# Designing a minibinder against a Melainabacteria SCP2 domain-containing protein

The target is an SCP2 domain-containing protein from unclassified Candidatus Melainabacteria.

Target sequence: MDDSIKVDIEGNLYFEGQKLTHDKIIEFFKKLDFEKVDDKTYQLKWQNNNQTQRINIIPEDTIFIIKDVVKESNEIKLVINDETMEKLETSTLEFNGNIPYALIKRGRIKARFNRHAAFKLGEVMLGS

Starting binder: SMTLEERLKRLKELKRELQEAVEAMEKAGKGEKKAAYERLDKAIIEFLDELMAYMDQAKAEGKSSEEINEVVARIFQGILFRIIRLVRKYQREQ

The two are predicted to dock like this:
């Protein structure tokens, strides 16, 4: 039986159909280095006693959510829902309708801007 | 400033306490569950903080994702989902 973590549209984690609520465990899952294995699935794979184990991560849309945007000097910074901050690479911006997305984690992971962050992105881009 | 070897030693010590806290929680009777959970919660936080610090330092020192994941897998060896289920069970019973 494969163990699966599902991620809802807001970035909340679910195991066995129930929301994870322990903040430290949630933080740990978001720190793991996932690999995209198909259009809908990411995996964490590791060796355990001569067997490869895997944990499937199945997002409804994206694993990570950009929850805020701030401008610092000449850079636009993304506040991500794993409590990290990184520079926006503007060439990676894509829009699906009114919803912006960018690549994060050194261009490896697609992330969705939440409503607040999308508004802040518009403000920062227009005010430059 | 700890070396990776010193962090691994500390991780092994924290893992022992986490395993004991998990076992105590699994065996706790009705009047013992709150204390067992407080012990488990503390053990989870301390262990995961140190594990994430190990992961950060290992990455900064040039260890590959594969090397880091192998340490994580060896340490967790099936206990991760036990912890998730125990936390969930306790929270529902409150």
């Amino acid at each position: 039986m494969d163990d699966s973590i599902k991620v809802d549209i807001e970035g909340n984690l679910y195991f066995e159909g129930q929301k994870l609520t322990h903040d430290k465990i949630i933080e740990f899952f978001k720190k793991l280095d996932f690999e995209k294995v198909d259009d809908k699935t990411y995996q964490l794979k590791w060796q355990n006693n001569n067997q490869t184990q895997r944990i499937n991560i199945i997002p409804e849309d994206t694993i990570f959510i950009i929850k805020d945007v701030v401008k610092e000097s000449n850079e636009i910074k993304l506040v991500i829902n794993d409590e990290t901050m990184e520079k926006l690479e503007t060439s990676t911006l894509e829009f699906n309708g009114n919803i912006p997305y960018a690549l994060i984690k050194r261009g490896r992971i697609k992330a969705r801007f939440n409503r607040h962050a999308a508004f802040k992105l518009g403000e920062v881009m227009l005010g430059s | 400033s700890m070396t990776l070897e010193e962090r691994l030693k500390r991780l092994k010590e924290l893992k022992r306490e986490l395993q004991e806290a998990v076992e105590a929680m699994e065996k706790a009777g009705k009047g013992e569950k709150k204390a067992a959970y407080e012990r488990l919660d503390k053990a989870i936080i301390e262990f995961l903080d140190e594990l994430m610090a190990y992961m950060d330092q290992a990455k900064a020192e040039g260890k590959s994702s594969e090397e880091i994941n192998e340490v994580v897998a060896r340490i967790f060896q099936g206990i991760l989902f036990r912890i998730i289920r125990l936390v969930r069970k306790y929270q529902r019973e409150q």

Every structure and effect described here comes from computational prediction and scoring of the interface, not from measurement.

## Round 1: R88L

Binder R88, in helix 4, forms a salt bridge with target E16, hydrogen-bonds to the F15 backbone and leans on Q18. What happens with leucine there?

The mutant ranks higher and becomes the incumbent. L88 nestles against target F15, Q18 and L20, and its backbone hydrogen-bonds to Q18. Covering this partly greasy patch is probably worth more than the lost salt bridge.

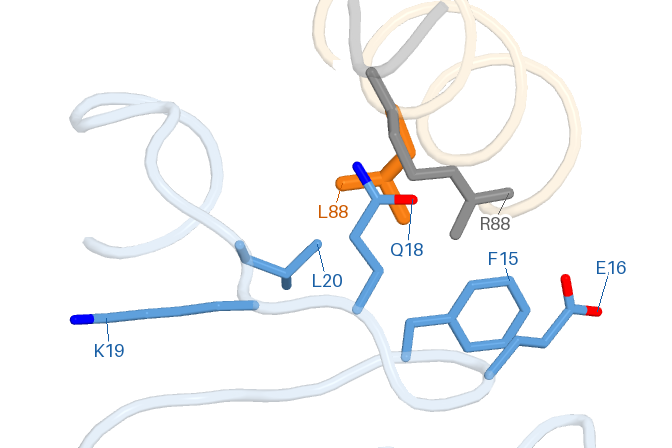
R88L beside target F15, E16, Q18 and L20, with the old side chain gray, the new one orange and target residues blue. In every panel, a dashed line is a polar contact in that particular model; some don't hold up in repeat predictions, and the text doesn't count them.

## Round 2: Q77M

Binder Q77, in the loop before helix 4, only grazes target N48. Does methionine make a difference?

The mutation is predicted to be neutral and is not kept. M77 reaches target F28, L32, W46 and I55, but binder V72 and F76 lose W46, and L80 loses F28. Gains and losses may cancel.

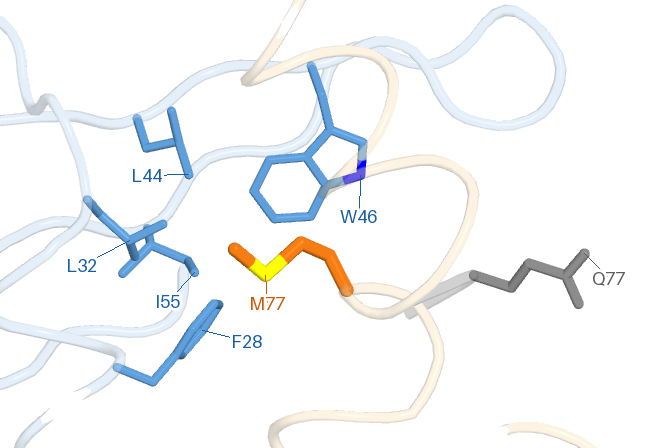
Q77M with target F28, L32, W46 and I55, the old binder overlaid on the new pose.

## Round 3: L80M, I83L, R85Q and R92I

In helix 4, L80 touches target F28, F29 and W46, and I83 brushes I25. Binder R85 pairs with target D3 and E16 and rests on F15, while R92 hydrogen-bonds to Q18. How do these mutations fare together?

The calculation disfavors them. M80 trades target F28 for I55, and L83 settles against I25. Q85 replaces its salt bridges with a hydrogen bond to E16, and I92 touches Q18 without bonding. The lost polar interactions may be responsible, though no mutation is isolated.

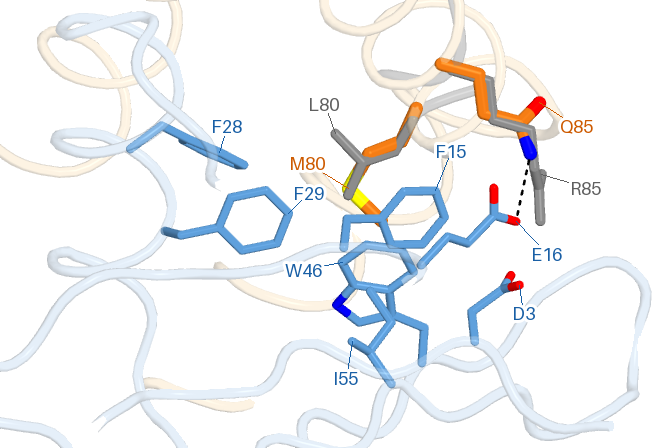
L80M and R85Q with target D3, F15, E16, F28, F29, W46 and I55.

## Round 4: F76E

Binder F76, in helix 3, lies against target F28 and W46. What does a glutamate do between these aromatics?

The predicted effect is positive, and F76E joins the incumbent. E76 retains only W46, while binder N69 picks up W46 and A73 picks up Q47. The helix may sit more comfortably without the ring, but the contacts offer no clear explanation.

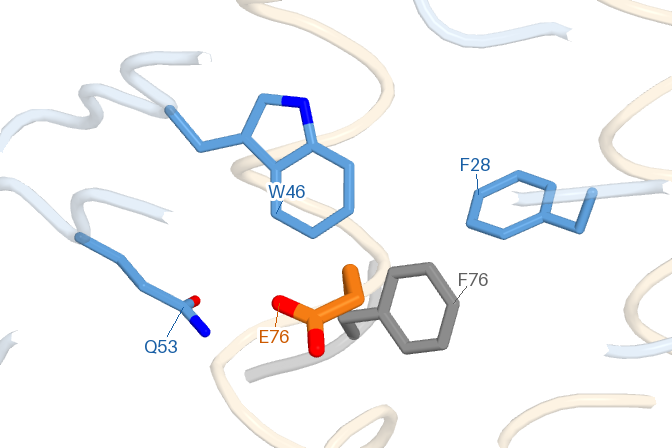
F76E with target F28, W46 and Q53.

## Round 5: E76S

Binder E76 rests on target W46. Will a short serine serve?

Predicted affinity decreases, so glutamate stays. S76 makes no lasting contact, and binder N69 and V72 also let go of W46. This position seems to need enough length to reach the tryptophan.

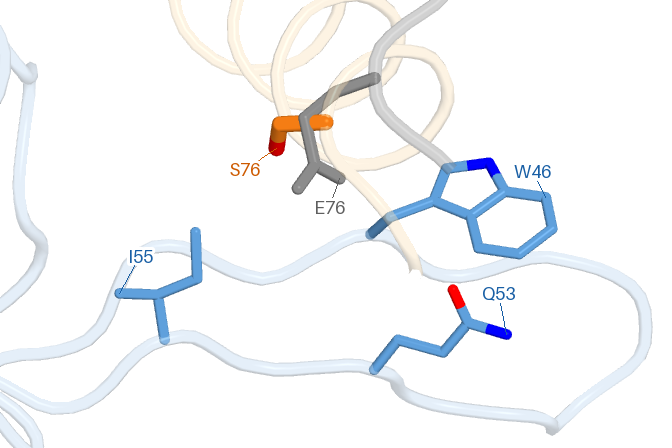
E76S with target W46, Q53 and I55.

## Round 6: M52R, E70Y, F81N and L88F

Binder M52, in helix 2, spans target E27, F28 and K31, and E70 in helix 3 skims Q47. Binder F81 covers target D3, I5, F15, F29 and I55, while L88 meets F15, Q18 and L20. What comes of changing all four?

The design ranks far lower and is dropped. R52 holds only target K31, Y70 still skims Q47, N81 scarcely reaches I55, and F88 keeps only Q18. Losing so much hydrophobic coverage is the likely cost, though it cannot be assigned to one site.

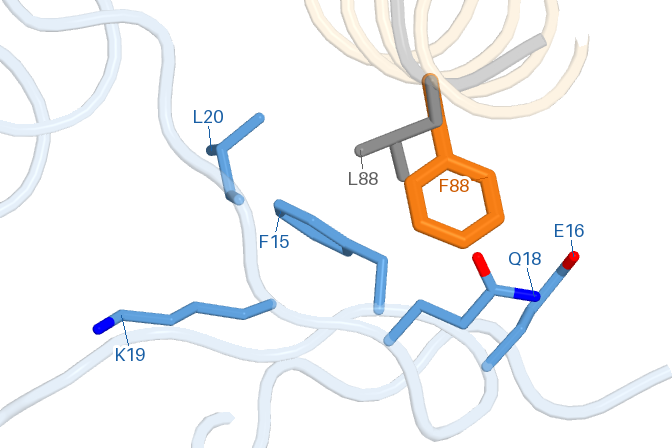
L88F with target F15, Q18 and L20.

## Round 7: E46A, E76M, Q77M and F81V

Binder E46, in helix 2, has no steady partner. E76 touches target W46, Q77 grazes N48, and F81 covers the patch around F15 and I55. How does this combination compare?

It is favored by the calculation, and all four mutations carry forward. Binder A46 makes no contact either, but M76 touches target F28 and W46, and M77 stretches along W46, Q47, N48, Q51 and Q53. V81 retains D3, F15 and I55, and the binder's G78 backbone hydrogen-bonds to target Q53.

The loop may now fit the target's strands more closely. Q77M alone was neutral, so any contribution it makes probably depends on its neighbors.

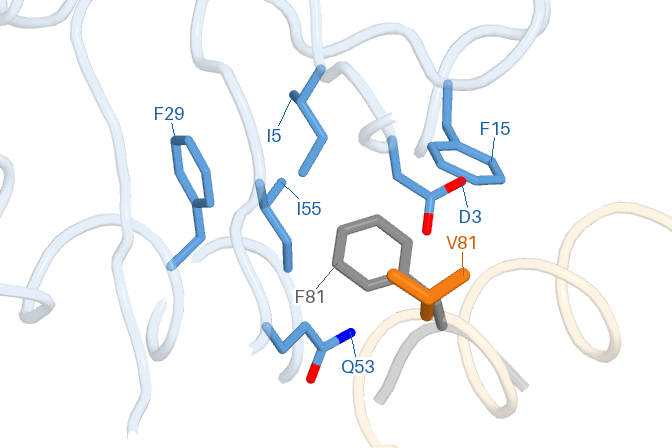
F81V with target D3, I5, F15, F29, Q53 and I55.

## Round 8: V87T

Binder V87, in helix 4, sits against target H22. Does a similarly shaped but polar threonine matter?

The ranking is essentially unchanged, and valine stays. T87 only brushes target H22 and I25, while binder I44 gains H22 and I84 gains L20, perhaps compensating.

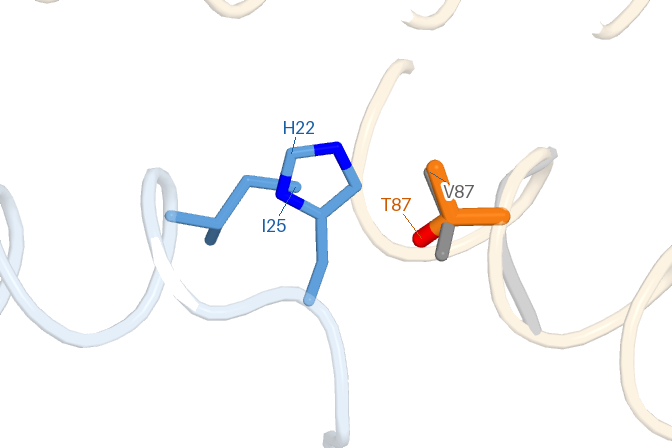
V87T with target H22 and I25.

## Round 9: L48S

Binder L48, in helix 2, contacts target K24, I25 and F28. What if it shrinks to serine?

The predicted effect is neutral, and the incumbent stands. S48 still meets K24 and F28 but loses I25, and binder L80 and I84 lose contact with F28 and I25, respectively. The contacts do not explain why this costs so little.

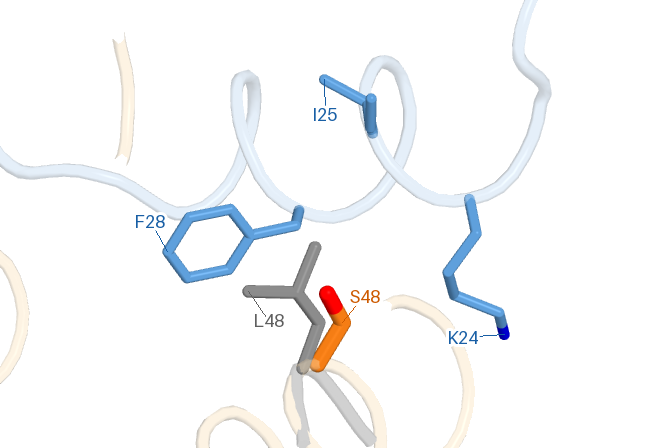
L48S with target K24, I25 and F28.

## Round 10: L48F, I83A, I84F and L88F

Binder L48, I83 and I84 all touch target I25. L48 also meets K24 and F28, I84 meets F15, and L88 lies on F15, Q18 and L20. What do three phenylalanines and an alanine do here?

They are predicted to be strongly deleterious and are discarded. F48 and A83 lose target I25, whereas F84 adds F29 and F88 keeps leucine's neighbors. Farther away, binder V72 and M76 lose W46. The bulky rings may shift the binder as a whole.

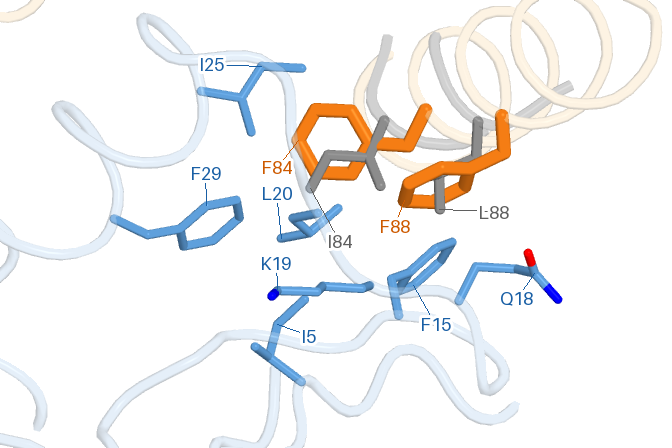
I84F and L88F with target F15, Q18, L20, I25 and F29.

## Round 11: M77I

Binder M77 runs along target W46, Q47, N48, Q51 and Q53. How does branched isoleucine compare?

It ranks about level, so methionine remains. I77 touches only Q51 and Q53, suggesting that methionine's full reach is dispensable.

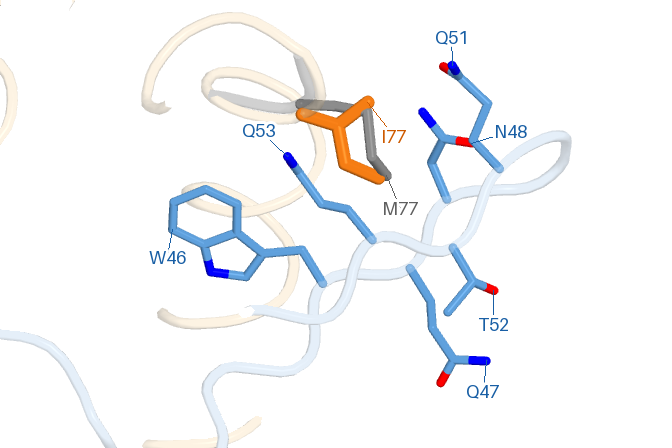
M77I with target W46, Q47, N48, Q51 and Q53.

## Round 12: D41S, D49S, M55D and A73M

In helix 2, D41 hydrogen-bonds to target H22, D49 forms a salt bridge with K24 close to E27, and M55 leans on K31. Binder A73, in helix 3, touches target W46. What is the joint effect?

Predicted affinity falls sharply, and none is kept. S41 still bonds to H22, S49 has only a hydrogen bond to K24, and D55 has no steady partner. M73 touches W46, but binder V72 and M76 no longer do. Both a looser hold on the lysines and crowding at the tryptophan could contribute.

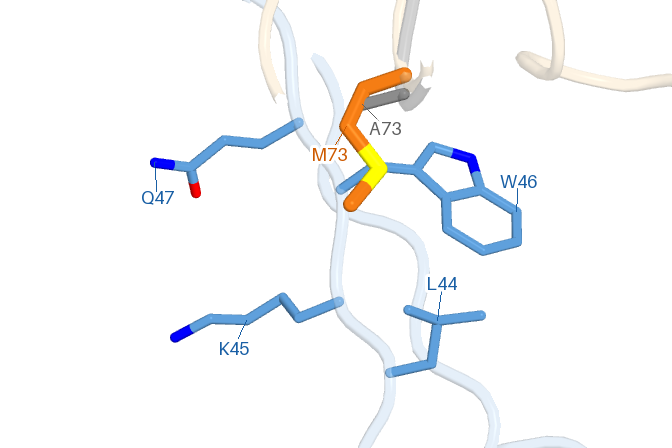
A73M with target L44, K45, W46 and Q47.

## Round 13: M55D

Binder M55 lies along target K31. What does aspartate do on its own?

It ranks lower, and methionine stays. D55 forms no lasting contact despite the nearby positive charge, and binder M77 slips off target W46, Q47 and N48. Contact with lysine's hydrocarbon stem seems more useful here than an opposite charge. The drop is smaller than in round 12, so the other mutations there probably added to it.

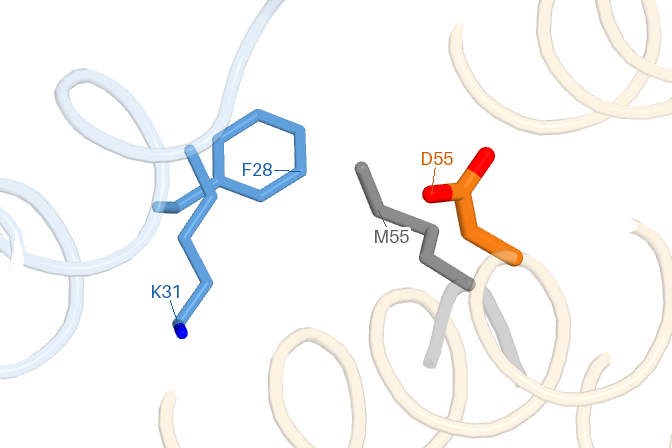
M55D with target F28 and K31.

## Round 14: I45Q, I83Y, R85K and L88F

Binder I45, in helix 2, touches target K24, and I83 touches I25. R85 bridges to target D3 and E16 over F15, and L88 covers F15, Q18 and L20. Where does this set rank?

It lands far below the incumbent, which stays. Q45 loses K24, K85 keeps only E16, and F88 only Q18. Y83 gains a hydrogen bond to target H22, while binder D41 loses its own. Uncovering F15 may matter. Every design with L88F has fared much worse, but always with other mutations present.

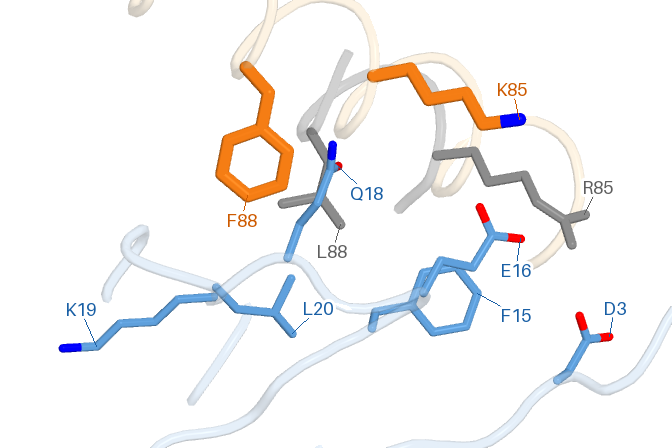
R85K and L88F with target D3, F15, E16, Q18 and L20.

## Round 15: M77R

Binder M77 lies across the target's strands, from W46 to Q53. How does a long, charged arginine fare?

The calculation disfavors it, and it is not adopted. R77 touches only N48, and the backbone hydrogen bond from binder G78 to target Q53 disappears. Isoleucine preserved that bond and was neutral, so the loop's seating may matter more than side-chain reach.

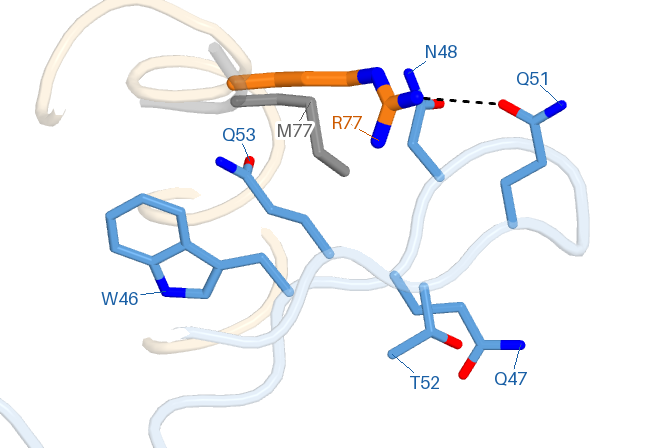
M77R with target W46, Q47, N48, Q51 and Q53.

## Round 16: N69Y

Binder N69, in helix 3, hydrogen-bonds to target D33. What does tyrosine change?

The mutation is predicted to be neutral, so asparagine stays. Y69 bonds to the target's K31 backbone and rests on L32 and D33, while binder V72 loses W46. It looks like an even trade.

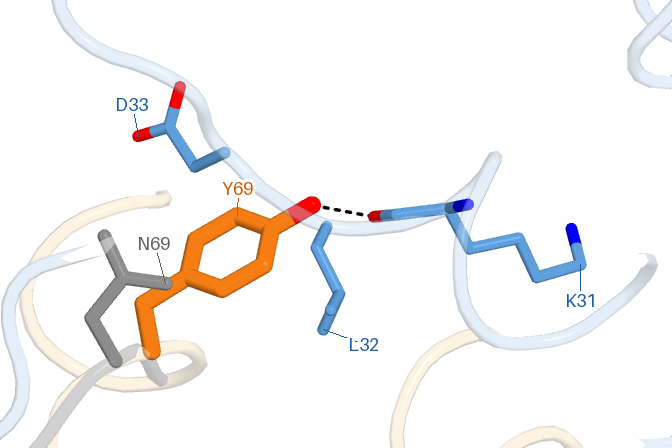
N69Y with target K31, L32 and D33.

## Round 17: D56R

Binder D56, in helix 2, forms a salt bridge with target K31. What follows from reversing its charge?

Predicted affinity hardly moves, and the incumbent is retained. R56 makes no steady contact. The bridge probably contributes little, as is common for pairs exposed to water.

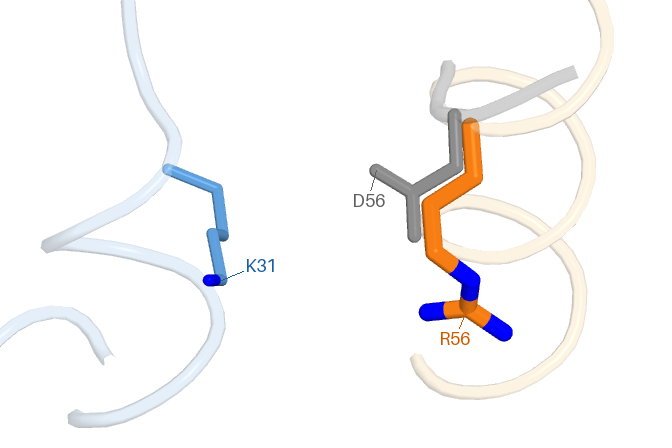
D56R with target K31.

## What this target wants

The best design is the one from round 7, carrying E46A, F76M, Q77M, F81V and R88L. It ranks far higher than the start, and its interface is predicted with confidence.

Final binder: SMTLEERLKRLKELKRELQEAVEAMEKAGKGEKKAAYERLDKAIIAFLDELMAYMDQAKAEGKSSEEINEVVARIMMGILVRIIRLVLKYQREQ

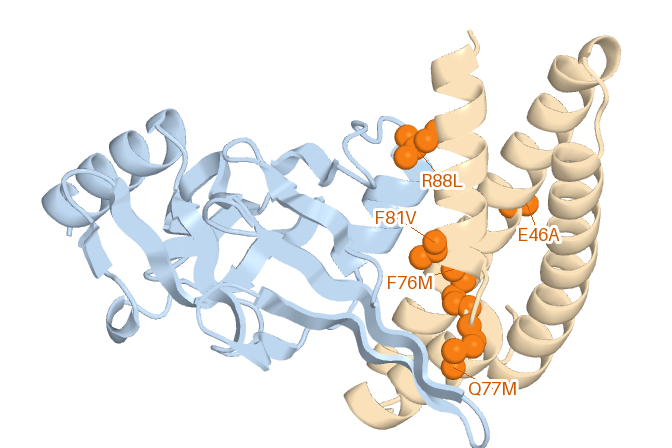
The final complex, with the target pale blue, the binder pale orange and side chains that differ from the start as orange spheres.

The predictions favor mostly nonpolar, moderately sized side chains over the target's F15, L20, I25, F28 and W46. Leucine at binder position 88 has direct support. V81, I84 and M52 also cover these surfaces, though none was tested alone. Binder position 76 needs to reach target W46, as methionine and glutamate do, although phenylalanine shows that contact alone is not enough. Position 77 accepts methionine or isoleucine, with the G78 backbone bonded to target Q53, and position 55 prefers methionine against K31.

Around this core, the best design keeps binder R85 paired with target D3 and E16, D49 with K24, and D41 with H22, interactions whose individual value remains untested. Binder positions 48, 56, 69 and 87 each tolerate the substitution tried alone.

The predictions argue against aspartate at binder position 55, serine at 76 and arginine at 77 or 88. They also caution against combinations that crowd helix 4 with aromatic rings or strip away its hydrophobic contacts.